Researcher: The target is an Ig-like domain-containing protein from Eupercaria: MELLPLLCLCLLTRSGVTSAQTNGPAPITVEEDRYVMLPCSLSNKEDITSGVFDWKKDGADAFFYANGQHSNTGRGGQIQQFKGRVFHFEDELKHGNASIIITNTKVADSGNYTCYFPKLQPPQTFKIELVVGEYVH

The starting binder is a nanobody, numbered sequentially rather than by an antibody scheme: QVQLQESGGGLVQAGGSLRLSCAASGSLSGILFTGWYRQAPGKEREFVAAIDSRGYADYADSVKGRFTISRDNAKNTVYLQMNSLKPEDTAVYYCAVFIQRDSVTAYWGQGTQVTVSS

A model of the two together, with the target as the first chain:
């Protein structure tokens, strides 16, 4: 069960997986005032429930998780732009999935996101570009 | 605390139609979106369609123009109208509801088989 949501979540919005990549991942694109999942999963699927992962947008704090405490339980540093709008998937943590969903997307959410696992050996980093546009289609 | 019941699957010839239903019950506050996913034998589960709390729908490219997702809020039911079915649409179809609180939790139905014969 838990493995299946990871792949499905990548395709829930207009953003996510593109069909062809020649220079690395294409940007994830979403309309404003929608929602978007930013994917971040460890290939070995190790349980990260007791671990740490840290999402930044252009170097600013977007979402932080450590051992059950996170930005929505008052844990550390999240810039005002993201407060109340960024969520992780609790049931996915045991499968190495640190993906987040951003709700009520704003054009200002566009930028370069990093998902960082500082406690892994070696530490791992994943990078995603997000583009939030005015409604087009 | 959320229960989903899919129905409407079956055997149909290529070019035919089916309508799937997903009835939700339980603690339904906080729904972010409800979606349909499918899994063919030997393949990973894939996204088909989703409808958010405001009624906006998204579709996988492979089903655009053939499938329509809709919602009846009075019955807490989401539908997938599948037209112009192809053998490639053969799969177990799963309904999922995503509920947001401090984090997001997905609740899944047990699945309904759709078989499209050539």
């Amino acid at each position: 069960m838990e493995l299946l949501p990871l792949l499905c979540l990548c395709l829930l919005t207009r953003s996510g997986v593109t069909s062809a990549q020649t220079n690395g991942p294409a940007p994830i694109t979403v309309e404003e005032d929608r929602y978007v999942m930013l994917p971040c999963s460890l290939s070995n699927k190790e349980d990260i429930t007791s671990g740490v992962f840290d999402w930044k947008k252009d170097g600013a704090d977007a979402f932080f998780y450590a051992n059950g405490q996170h930005s929505n339980t008052g844990r550390g540093g999240q810039i005002q732009q993201f407060k109340g709008r960024v969520f992780h998937f609790e049931d996915e943590l045991k499968h190495g999935n640190a993906s987040i969903i951003i709700t009520n997307t704003k054009v200002a959410d566009s930028g370069n996101y990093t998902c960082y696992f500082p406690k892994l050996q070696p530490p791992q980093t994943f990078k995603i570009e997000l583009v939030v546009g005015e409604y087009v289609h | 605390q959320v229960q989903l019941q899919e129905s409407g699957g079956g055997l149909v010839q290529a070019g035919g139609s089916l309508r799937l239903s997903c009835a939700a019950s339980g603690s339904l506050s906080g729904i972010l979106f409800t979606g349909w996913y499918r899994q063919a034998p030997g393949k990973e589960r894939e996204f088909v369609a989703a409808i958010d709390s405001r009624g906006y729908a998204d579709y996988a490219d492979s089903v655009k123009g053939r499938f329509t997702i809709s919602r009846d809020n009075a019955k807490n039911t989401v539908y997938l109208q599948m037209n112009s079915l192809k053998p490639e649409d053969t799969a177990v179809y799963y309904c999922a509801v995503f509920i947001q609180r401090d984090s997001v939790t997905a609740y899944w139905g047990q699945g309904t088989q759709v078989t499209v014969s050539s």

Modeller: Every structure and every effect of a mutation here is a computed prediction, not a measurement.

Researcher: Imagine the nanobody with Phe33→Tyr, Asp58→Lys and Ser103→Trp. How does its affinity compare?

Modeller: It is predicted to be far lower, so the starting sequence remains the working design. Originally, binder Phe33 rests against target Leu12 and Tyr35, Asp58 forms a salt bridge with target Arg34, and Ser103 lies against target His88 and Glu90. The variant has no reliable placement on the target. An added hydroxyl, a reversed charge or a bulky ring could each be responsible, and this step cannot separate them.

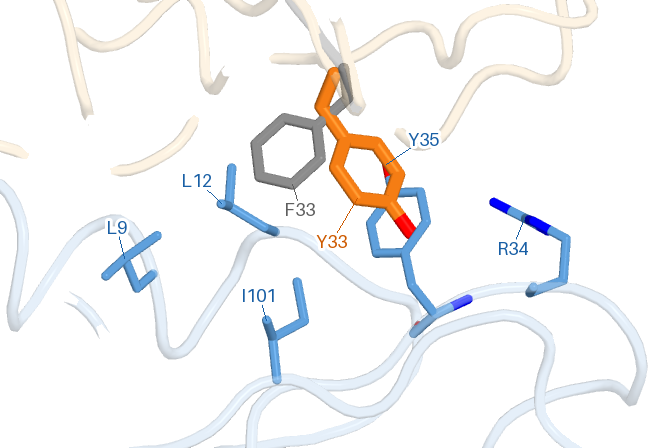
Phe33→Tyr overlaid on the earlier pose, with the old side chain gray, the new one orange, and target residues including Leu12, Tyr35 and Ile101 blue. Each close-up shows one of several predicted models, with close polar atoms joined by dashes; a bond that most other predictions lack is treated as absent in the text.

Researcher: Is Asp58→Met a gain or a loss for binding?

Modeller: A predicted gain, and Met58 enters the working design. This CDR2 position trades its salt bridge with target Arg34 for nonpolar contact with target Leu12. The binder also shifts: its Leu32 meets target Tyr35 as its Phe33 leaves, and its Phe47 replaces Trp108 against target Cys8. A flexible hydrophobic side chain seems to suit this leucine-rich stretch of the target.

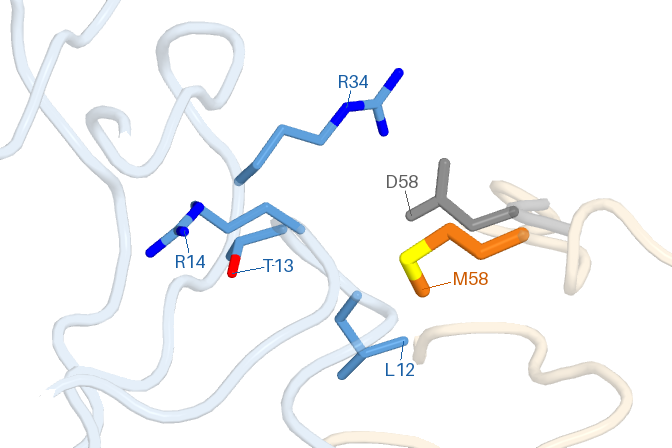
Asp58→Met with target Leu12, Thr13, Arg14 and Arg34.

Researcher: Is Asp102→Met tolerated without loss of affinity?

Modeller: Yes, with predicted affinity about unchanged, so the working design keeps Asp102. Either residue at this CDR3 position hydrogen-bonds to target Asn72 through its backbone, which may explain the tolerance. Methionine adds contact with target Asn72 and Thr73, to no evident benefit.

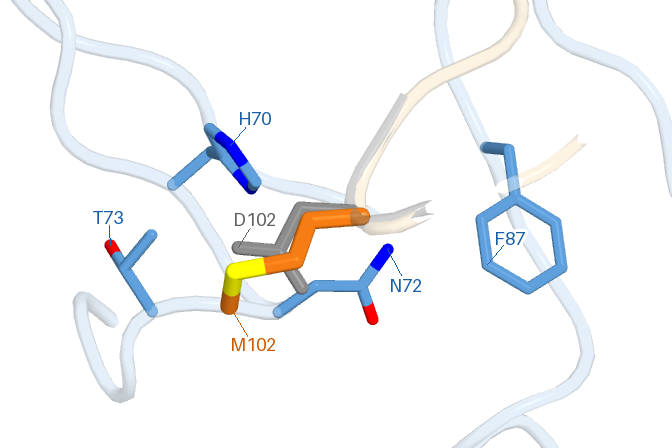
Asp102→Met with target His70, Asn72, Thr73 and Phe87.

Researcher: Suppose the working design takes Ser53→Pro, Arg54→Tyr and Ser103→Tyr. How does that version compare?

Modeller: Its computed affinity is much lower, and none of the three is kept. Before the change, binder Ser53 only grazes target Tyr35, Arg54 holds target Asp33 by a salt bridge and a hydrogen bond to its backbone, and Ser103 touches target His88. Afterwards, no convincing complex emerges. Proline might distort CDR2, the Asp33 bonds might be missed, or tyrosine might crowd position 103.

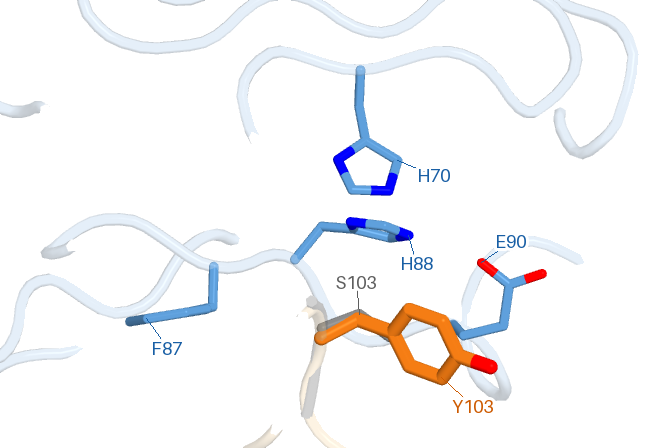
Ser103→Tyr with target His70, Phe87, His88 and Glu90.

Researcher: Does Ser103→Glu alone help or hurt?

Modeller: It hurts predicted binding badly, so serine stays. The small serine fits against target His88, whereas the glutamate variant cannot be placed with confidence. Glutamate is longer and would bring a negative charge near target Glu90, so crowding and repulsion are both plausible.

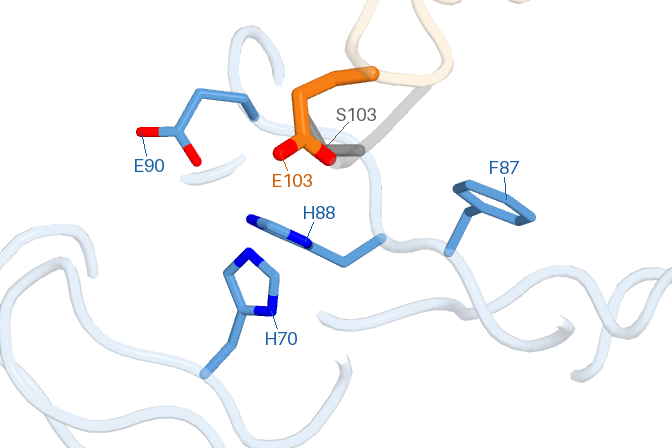
Ser103→Glu with target His70, Phe87, His88 and Glu90.

Researcher: Can the binder accept Leu32→Lys, Tyr56→Arg and Phe98→Met without losing affinity?

Modeller: No, modelled affinity falls sharply, and all three are dropped. In the working design, Leu32 in CDR1 leans on target Tyr35, Tyr56 in CDR2 lies along target Arg34, and Phe98 in CDR3 just brushes target Leu6 and Leu9. The variant's position is too uncertain to read contacts from. Lysine may spoil a nonpolar contact and arginine may repel target Arg34, but no one mutation can be blamed.

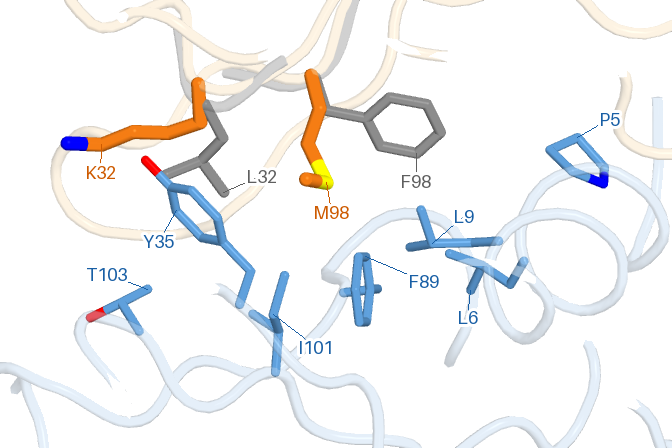
Phe98→Met and Leu32→Lys overlaid on the earlier pose, with target residues including Leu6, Leu9, Tyr35 and Ile101.

Researcher: Picture a version differing only by Ser103→Asn. Where does its affinity stand?

Modeller: Far lower in the prediction, so Ser103 stays again. Its contact with target His88 gives way to a complex with no dependable arrangement. Asparagine is neutral, so charge cannot be the whole problem at this position. Limited room is a better inference, because it fits both single mutations and is compatible with the combinations containing tryptophan and tyrosine.

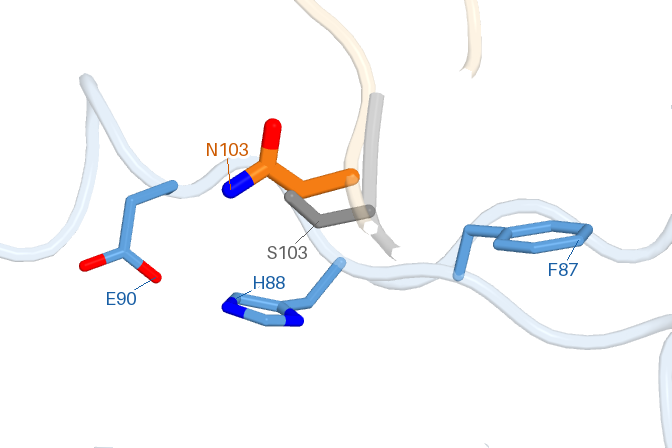
Ser103→Asn with target Phe87, His88 and Glu90.

Researcher: Do Arg54→Phe, Asp102→Met and Thr105→Arg add up to a gain or a loss?

Modeller: A computed gain, and all three join the working design. Position 54 gives up its bonds to target Asp33 and lays a ring against target Arg34 and Tyr35. Met102 keeps the backbone bond to target Asn72 and nestles against that residue and Thr73. Where Thr105 hardly reaches target Asp91, Arg105 contacts target Glu90, bringing positive charge to an acidic patch.

The pose shifts too. Binder Ser103 gains a hydrogen bond to target Glu90, the backbone of binder Ala106 gains one to target Asp91, and binder Phe47 leaves target Leu12. Met102 alone makes little difference, which suggests a role for the other two, but neither is isolated.

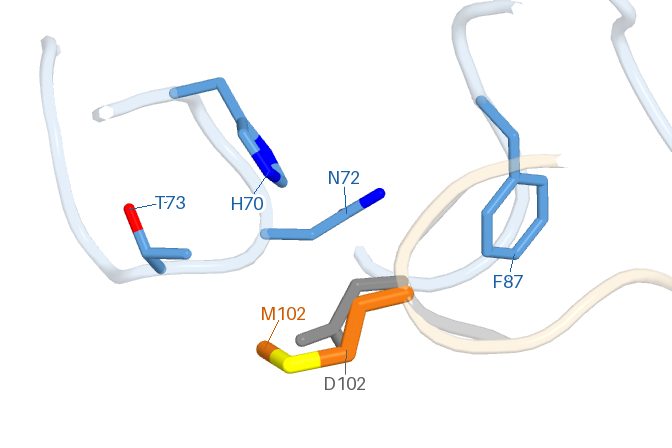
Asp102→Met with target His70, Asn72, Thr73 and Phe87.

Researcher: Does affinity hold with Val104→Gln?

Modeller: No, a large loss is predicted, and valine is retained. Binder Val104 pairs its backbone with those of target His88 and Glu90, while its side chain meets target Phe89. With glutamine, there is no trustworthy pose. A branched nonpolar residue probably supports this strand-like pairing and covers the aromatic ring better than a flexible polar one.

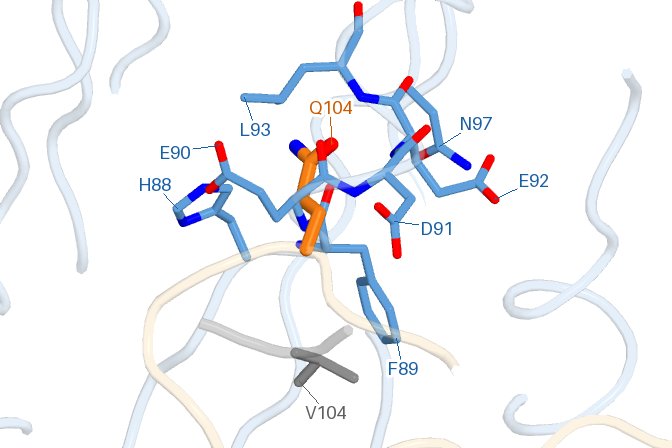
Val104→Gln overlaid on the earlier pose, with target residues including His88, Phe89 and Glu90.

Researcher: If the only difference is Ala57→Thr, how does affinity compare?

Modeller: It is expected to be comparable, and the working design keeps alanine. Neither residue at this CDR2 position makes lasting contact with the target, so the extra methyl and hydroxyl presumably have little to act on.

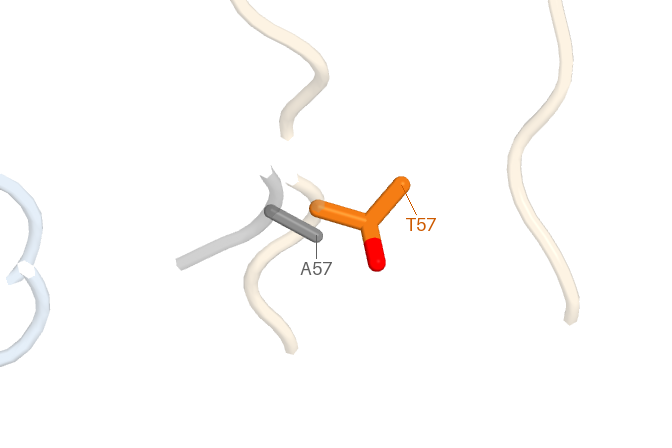
Ala57→Thr, with no target residue near enough to draw.

Researcher: Is Val104→Ile a gain or a loss?

Modeller: Neither, by prediction, so Val104 remains. Isoleucine preserves the backbone bonds to target His88 and Glu90 and the contact with Phe89, and also reaches target Phe87 and Ile101. Elsewhere, binder Arg45 picks up target Met1. Set beside glutamine, this suggests that branched hydrophobic character matters here, while extra reach adds little.

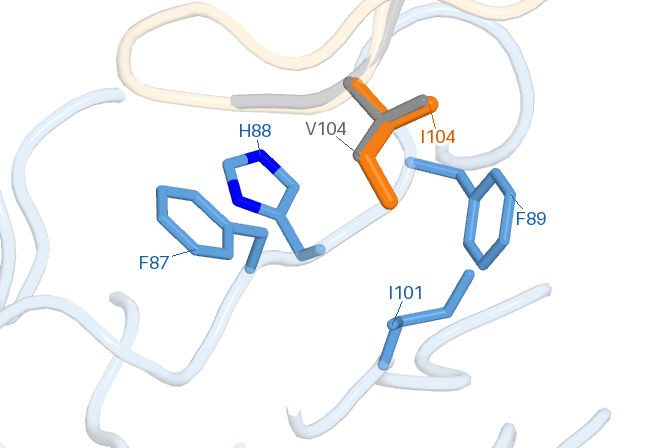
Val104→Ile with target Phe87, His88, Phe89 and Ile101.

Researcher: Are Ala50→Val, Asp52→Pro and Arg101→Ile tolerated together?

Modeller: No, computed affinity drops steeply, and the working design stands. Binder Ala50 and Asp52 have no persistent target contact at this stage, and Arg101 only skims target Phe87, so the old contacts do not explain why the variant lacks a clear binding position. Proline or the bulkier valine might disturb the shape of CDR2.

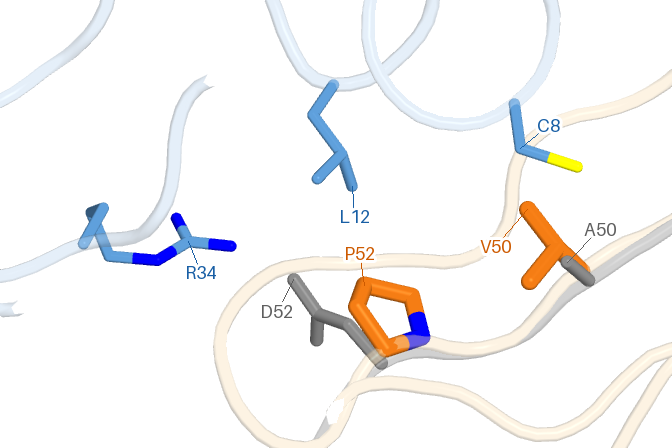
Asp52→Pro and Ala50→Val overlaid on the earlier pose, with target Cys8, Leu12 and Arg34.

Researcher: Take the working design with just Ala106→Thr. How does it compare?

Modeller: Its predicted affinity is higher, and Thr106 is carried forward. Both residues bond to target Asp91 through their backbone, so the local contacts do not explain the gain. Binder Arg45 gains contact with target Met1, but that also happens with Val104→Ile, without benefit. Threonine may favor an extended backbone in this part of CDR3.

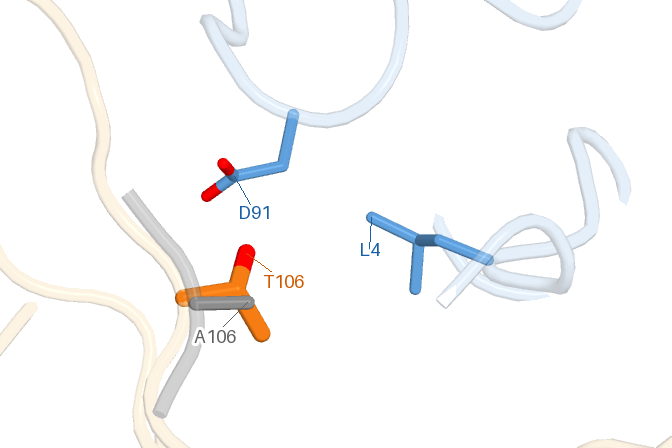
Ala106→Thr with target Leu4 and Asp91.

Researcher: Does binding gain or lose from Asp52→Lys?

Modeller: It is predicted to lose heavily, so aspartate stays. In the current working design, Asp52 forms a salt bridge with target Arg14 and touches target Tyr35. The lysine variant finds no well-defined fit. A longer, positive side chain near target Arg14 and Arg34 probably replaces attraction with repulsion.

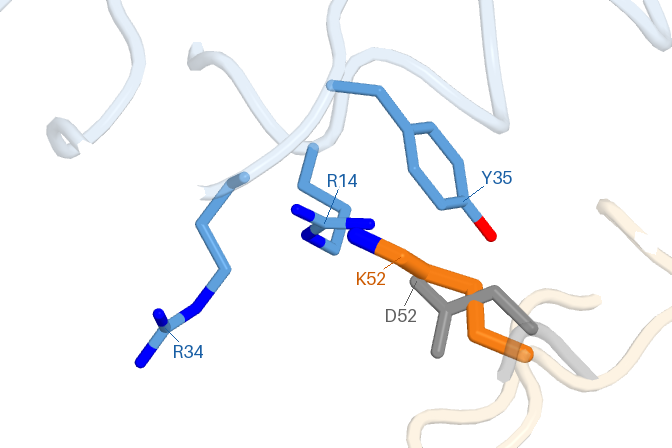
Asp52→Lys overlaid on the earlier pose, with target Arg14, Arg34 and Tyr35.

Researcher: Is Leu32→Val tolerated without a cost in affinity?

Modeller: No, modelled affinity falls, and leucine is kept. Binder Leu32 spans target Tyr35 and Ile101, while valine reaches only Tyr35. Binder Arg45 also loses target Met1, although Arg105 gains packing against target Asp91. Valine seems too short to cover this hydrophobic patch.

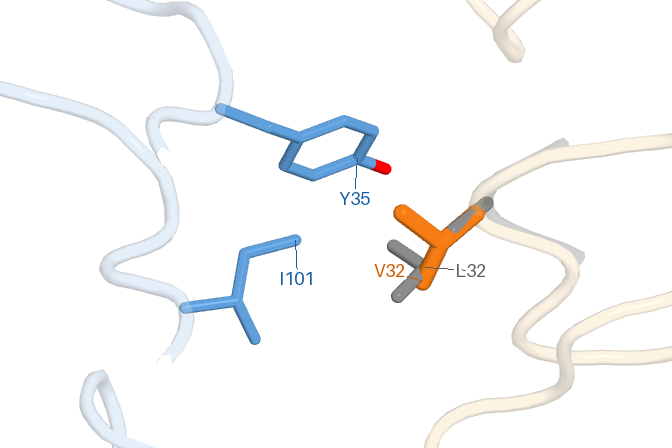
Leu32→Val with target Tyr35 and Ile101.

Researcher: Which design is best overall?

Modeller: The one carrying Arg54→Phe, Asp58→Met, Asp102→Met, Thr105→Arg and Ala106→Thr. It is predicted to bind far better than the starting nanobody, with a confidently modelled interface.

Its sequence is: QVQLQESGGGLVQAGGSLRLSCAASGSLSGILFTGWYRQAPGKEREFVAAIDSFGYAMYADSVKGRFTISRDNAKNTVYLQMNSLKPEDTAVYYCAVFIQRMSVRTYWGQGTQVTVSS

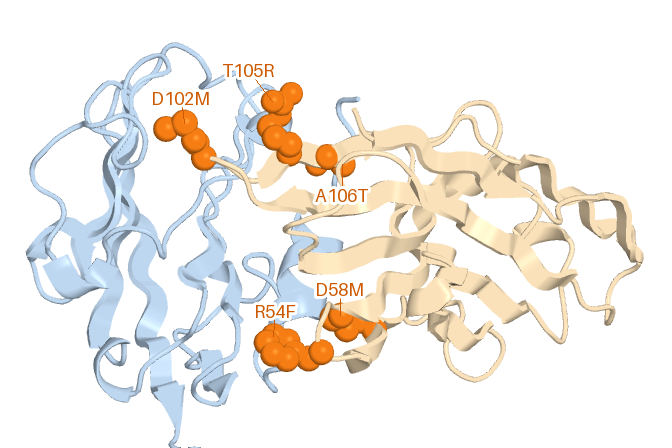
The whole final complex, with the target pale blue, the binder pale orange and the side chains that differ from the start as orange spheres.

Researcher: What does this target want from a binder?

Modeller: The predictions favor a CDR3 that runs along target residues Phe87 to Asp91, held by backbone hydrogen bonds from binder positions 104 and 106, with another from 102 to target Asn72. They prefer a small serine at 103, valine or isoleucine at 104 against target Phe89, and threonine over alanine at 106. Position 102 accepts aspartate or methionine. Binder Arg105 ends up in a salt bridge with target Asp91, and Phe54 lies against target Arg34 and Tyr35, though both are supported only as part of a combination.

Elsewhere, they favor nonpolar cover for target Tyr35 and Ile101 from binder Leu32 and Phe33, an aspartate at 52 facing target Arg14, and methionine at 58, which finishes against target Leu11. They argue against a larger residue at 103, a polar one such as glutamine at 104, a positive charge at 52 and a shorter side chain at 32.